# Minibinder design against a Nitrosomonadales transporter

The target was a transporter from Nitrosomonadales, possibly a single domain of it.

Target sequence: MGDIKKTASLPSLEGITLEVIVTRLSESMGWEAMAAVVPVRCFTHDPSIKSSLKFLRRTPWARKKVEQLYLQQAQGSVESDFSYRDRH

Starting binder sequence: EEEEEEEEESEEDLIDKIQALAGEAMETADKLSPKEMRKMARRIVKKFSKKKDKKTVRKIRRELYKAAKKGDKDEFKKVLYKIMDELNKN

Nothing here was measured; every structure and every effect on binding is a prediction.

## Trial 1: E24Q + M26F

E24Q + M26F appeared to have little effect on predicted binding. Both positions lie in binder helix 1. Residue 24 only grazed target W61 as glutamate or glutamine, and neither methionine nor phenylalanine at 26 had a lasting contact with the target. The starting design remained the parent sequence.

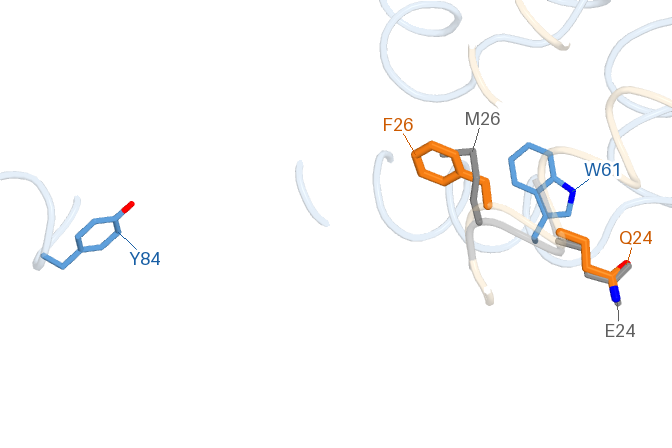
E24Q + M26F with target W61 and Y84, showing old side chains in gray, new ones in orange and target residues in blue. Dashes in these pictures mark polar contacts in a single prediction; the text counts only contacts that most of the models share.

## Trial 2: Q19D + G23Y

Given Q19D + G23Y, the model expected greatly diminished binding and could not place the binder reliably. In helix 1 of the parent, Q19 lay against target V40 and hydrogen-bonded to the backbone of target R41, while G23 skimmed target W61. Aspartate may be too short for that bond, and tyrosine too bulky for the glycine's space. The pair was discarded.

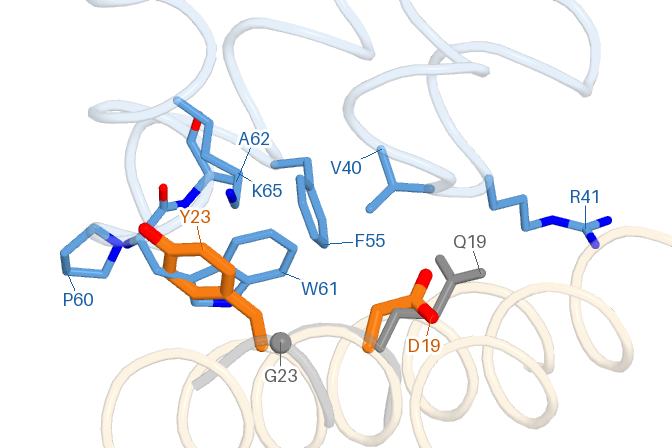
Q19D + G23Y laid onto the parent's pose, with target residues including V40, R41 and W61.

## Trial 3: E24R + Y81K

Following E24R + Y81K, the modelled complex showed essentially unchanged binding. Reversing the charge at binder position 24 left the same faint contact with target W61. In binder helix 4, lysine lost the contact that Y81 had made with target P39, suggesting that this tyrosine was dispensable. Neither replacement was kept.

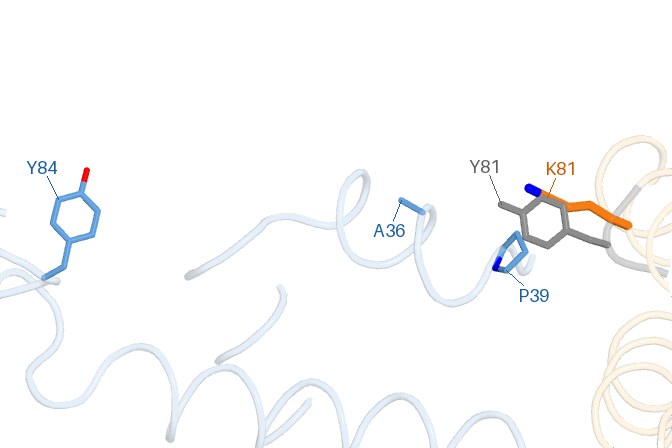
Y81K with target A36, P39 and Y84.

## Trial 4: I15V + Q19E

The I15V + Q19E variant showed poorer predicted binding. In binder helix 1, valine still rested on target R41, while E19 kept the glutamine's contacts and added packing against target R41 and F55. Binder N88 gained a hydrogen bond to target R41, but binder Y81, M84 and N88 all lost their hold on target P39. That loosening of helix 4 may have outweighed the gains, and the parent was retained.

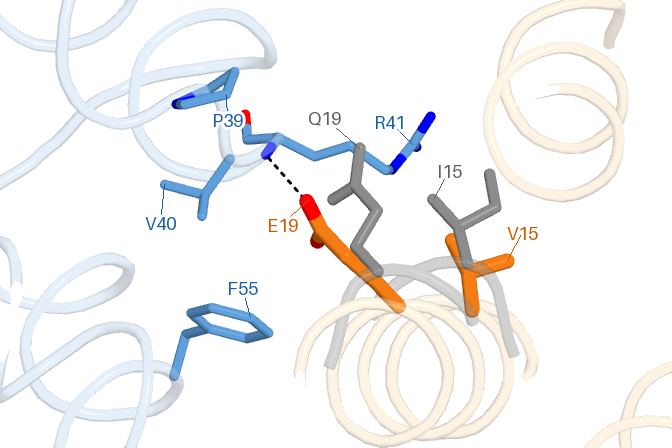
I15V + Q19E with target P39, V40, R41 and F55.

## Trial 5: D13T + M84V

D13T + M84V appeared to impair predicted binding severely, leaving no dependable model of the complex. Binder D13 had only brushed target R58, whereas M84, in binder helix 4, had touched both target P39 and W61. A short, branched valine probably could not span those two rings, although its effect was not separated from that of D13T. Both were dropped.

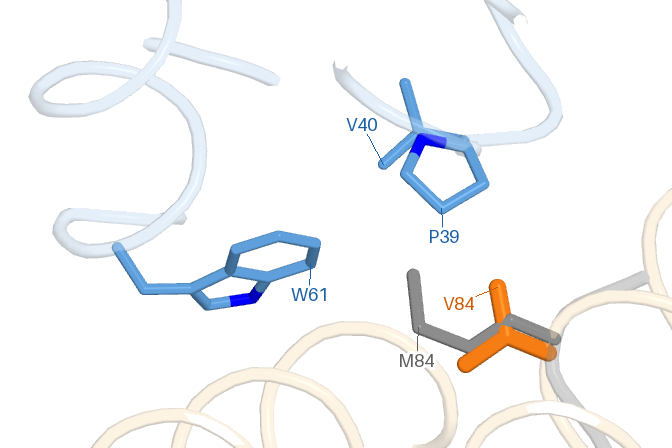
M84V with target P39, V40 and W61.

## Trial 6: Q19V + N88T

Given Q19V + N88T, the model expected much weaker binding and found no convincing placement. N88, near the binder's C-terminus, had hydrogen-bonded to target T44 and the backbone of target P39 and R41, and through its own backbone to target H45. Threonine is unlikely to reproduce that network, and valine at 19 has no polar group to offer the target backbone. The parent stayed as it was.

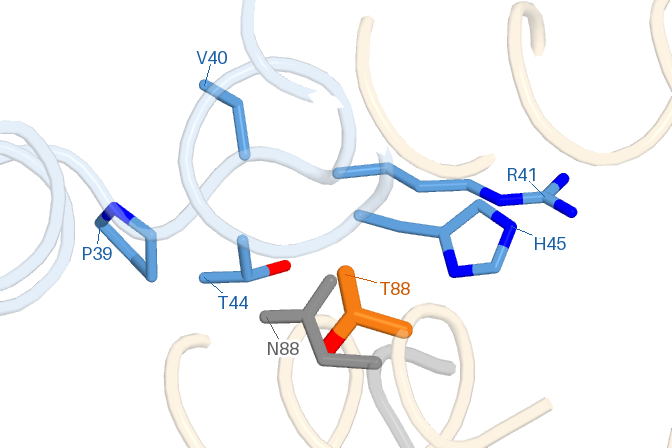
N88T with target P39, V40, R41, T44 and H45.

## Trial 7: E12D + E24Q

Following E12D + E24Q, the computed complex showed about the same binding. Binder E12 had been at the margin of target R41, and the shorter aspartate formed a salt bridge with it. Q24 again only grazed target W61, and a hydrogen bond to target H45 passed from binder N88 to N90. The salt bridge brought no evident benefit, perhaps because water competes for exposed charges. The pair was not adopted.

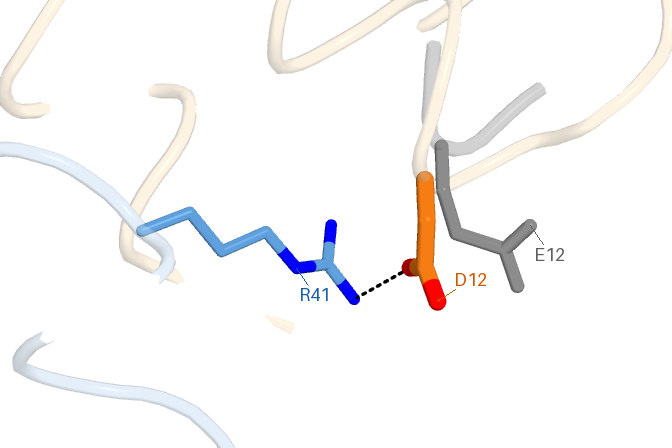
E12D with target R41.

## Trial 8: Y81W + D85K

The Y81W + D85K variant showed better predicted binding. In binder helix 4, tryptophan took over the tyrosine's contact with target P39, and K85 reached the same proline where aspartate had made no stable contact. Binder Q19 gained a hydrogen bond to the target P39 backbone, while binder N88 lost its bond to target H45.

A broad indole and lysine's long aliphatic stem both suit a proline ring, so fuller coverage of target P39 plausibly helped, though neither replacement could be credited alone. This variant became the parent sequence.

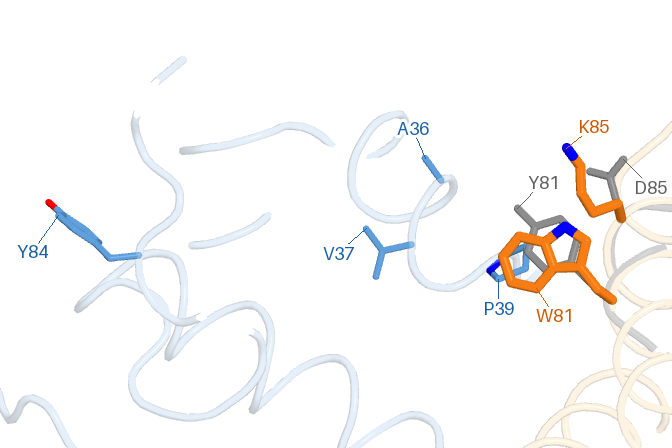
Y81W + D85K with target A36, V37, P39 and Y84.

## Trial 9: E12A + G23A

E12A + G23A appeared to weaken predicted binding sharply, and the binder's position became uncertain. In the new parent, binder E12 lay against target R41 and G23 still skimmed target W61. Both variants that gave position 23 a side chain had now fared very badly, hinting that even a methyl group crowds this spot, though each carried a second replacement. The pair was rejected.

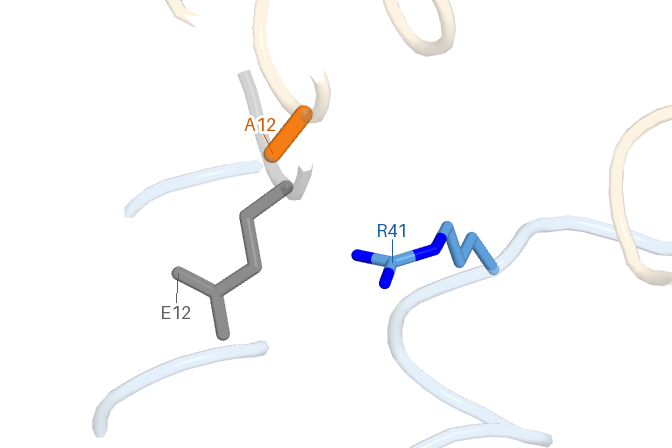
E12A with target R41.

## Trial 10: Q19Y + M84Y

Given Q19Y + M84Y, the model expected far poorer binding and produced no trustworthy arrangement. Binder Q19 had bonded to the backbone of target P39 and R41, and binder M84 had fitted against target P39 and W61. Two rigid rings in place of flexible side chains may have overfilled the space around the target's loop. Neither was carried forward.

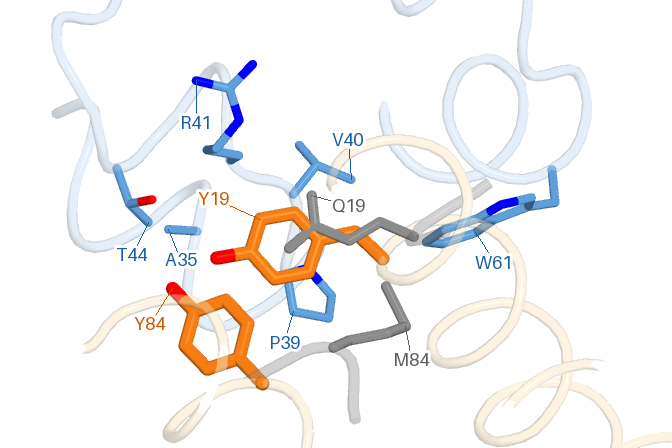
Q19Y + M84Y with target residues including P39, V40, R41 and W61.

## Trial 11: K17R + A20G

Following K17R + A20G, the modelled complex showed impaired binding. Neither lysine nor arginine at binder position 17 engaged the target steadily. Glycine at 20 preserved the backbone hydrogen bond to target W61 but lost the alanine's contact with target F55. Removing that methyl group, which also stabilizes a helix, was the likelier cause. The parent was kept.

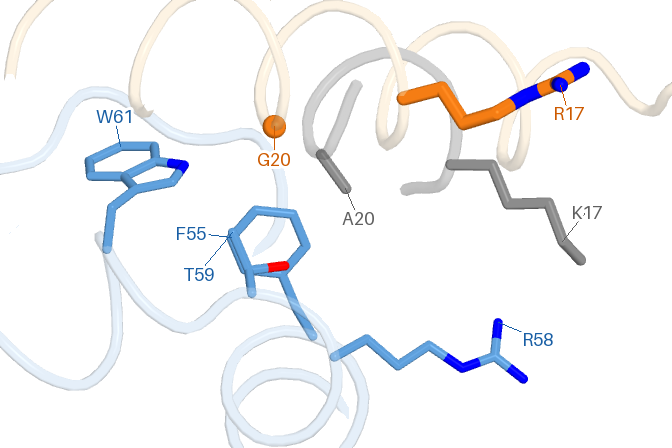
K17R + A20G with target F55, R58, T59 and W61.

## Trial 12: A20G + E24Y

The A20G + E24Y variant showed poorer predicted binding. Binder G20 again lost touch with target F55, and Y24 remained peripheral to target W61 despite its size. Binder L87 gained a backbone hydrogen bond to target R41. A second decline with A20G strengthened the case for alanine, and the pair was set aside.

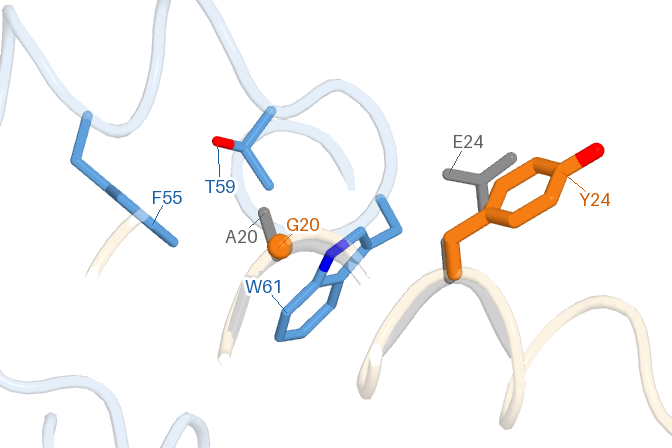
A20G + E24Y with target F55, T59 and W61.

## Trial 13: D16H + E24D

D16H + E24D appeared to impair predicted binding. In binder helix 1, histidine kept the aspartate's contact with target F55 and added one with target R41. D24 stayed marginal to target W61, and binder L87 again bonded to target R41. The contacts did not explain the decline, although losing a negative charge near the arginine may have mattered. The parent was unchanged.

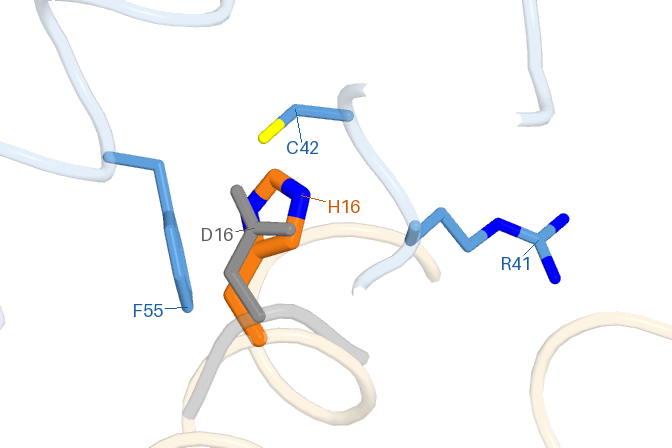
D16H with target R41, C42 and F55.

## Trial 14: Q19E + K69E

Given Q19E + K69E, the model expected greatly diminished binding. Position 69, in binder helix 3, had no lasting target contact in either form. E19 gained contacts with target F55 and W61 but lost the hydrogen bond to the target P39 backbone, and binder N88 no longer nestled against target T44. Unlike glutamine, a charged glutamate cannot donate a hydrogen bond to a backbone carbonyl, which may help explain why both Q19E variants fell behind. The pair was discarded.

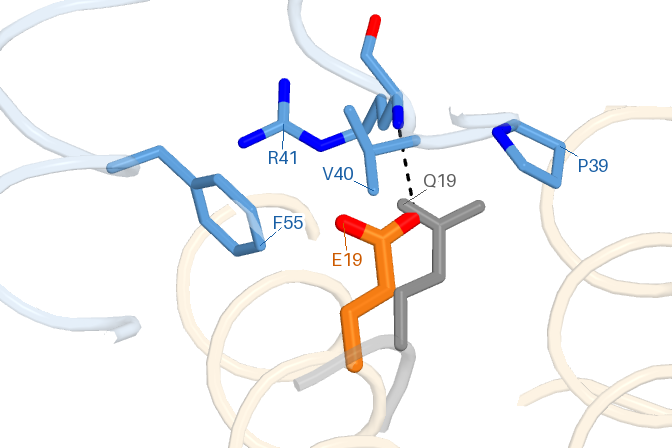
Q19E with target P39, V40, R41 and F55.

## Trial 15: E12G + M26R

Following E12G + M26R, the computed complex showed improved binding. Binder position 12 exchanged the glutamate's packing against target R41 for a backbone hydrogen bond to it. R26, like the methionine, made no steady contact. Glycine may have let the arginine approach the start of helix 1, but an indirect effect of M26R could not be excluded. This variant became the parent sequence.

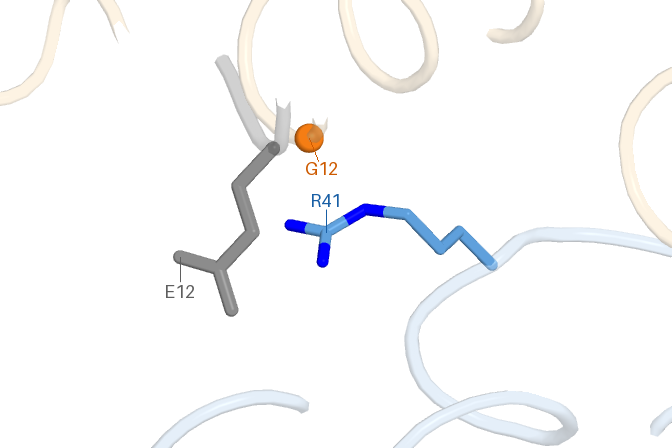
E12G with target R41.

## Trial 16: E3W + D16I

The E3W + D16I variant showed poorer predicted binding. Position 3, in a binder loop, stayed clear of the target. In this parent, binder D16 formed a salt bridge with target R41; isoleucine touched target R41 and F55 but could not pair with the charge. Binder G12 lost its bond to target R41 and binder A20 its contact with target F55. Binder L87 gained a bond to target R41, but binder R26 came near the like-charged target K65. As with D16H, losing the acid probably hurt. Neither replacement was kept.

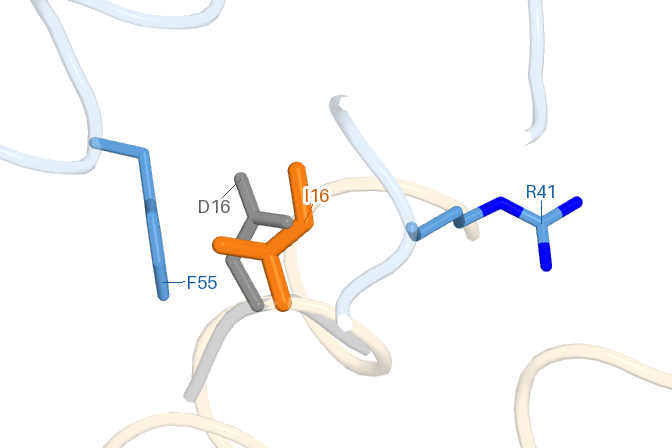
D16I with target R41 and F55.

## Final design

The best design came from trial 15 and carried E12G + M26R + Y81W + D85K. Its interface was modelled with confidence, and its predicted binding was far better than that of the starting design.

Final binder sequence: EEEEEEEEESEGDLIDKIQALAGEARETADKLSPKEMRKMARRIVKKFSKKKDKKTVRKIRRELYKAAKKGDKDEFKKVLWKIMKELNKN

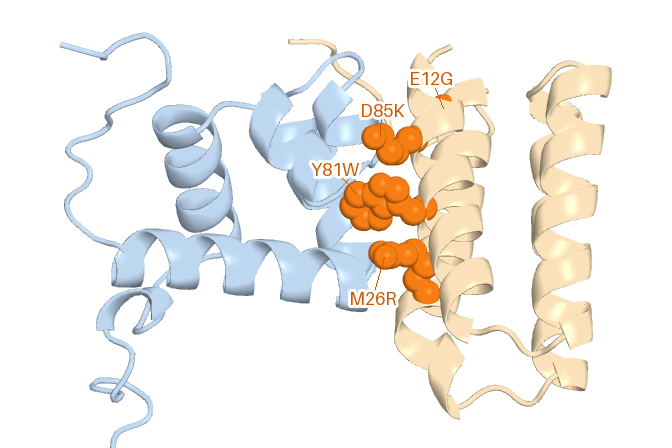
The final complex, with the target in pale blue, the binder in pale orange and side chains that differ from the start as orange spheres.

## What the target wants from a binder

The predictions favored binder helices 1 and 4 enclosing the target's P39–R41 loop. Amides at binder Q19 and N88 bonded to its backbone, with N88 also holding target T44. Flexible, nonpolar binder M84 bridged target P39 and W61, while the large ring of W81 and long stem of K85 covered the proline. Target R41 was best served by an acid at binder position 16, nonpolar I15 and the exposed backbone of G12.

Target F55 and W61 suited small binder residues, alanine at 20 and probably glycine at 23, while binder E27 lay against target W61 and paired with target K65. Binder position 24 contributed little in any form.

With the caveat that all replacements came in pairs, the predictions argued against changing binder Q19, shortening N88, putting valine or tyrosine at 84, removing the acid at 16, trimming A20 to glycine or adding a side chain at 23.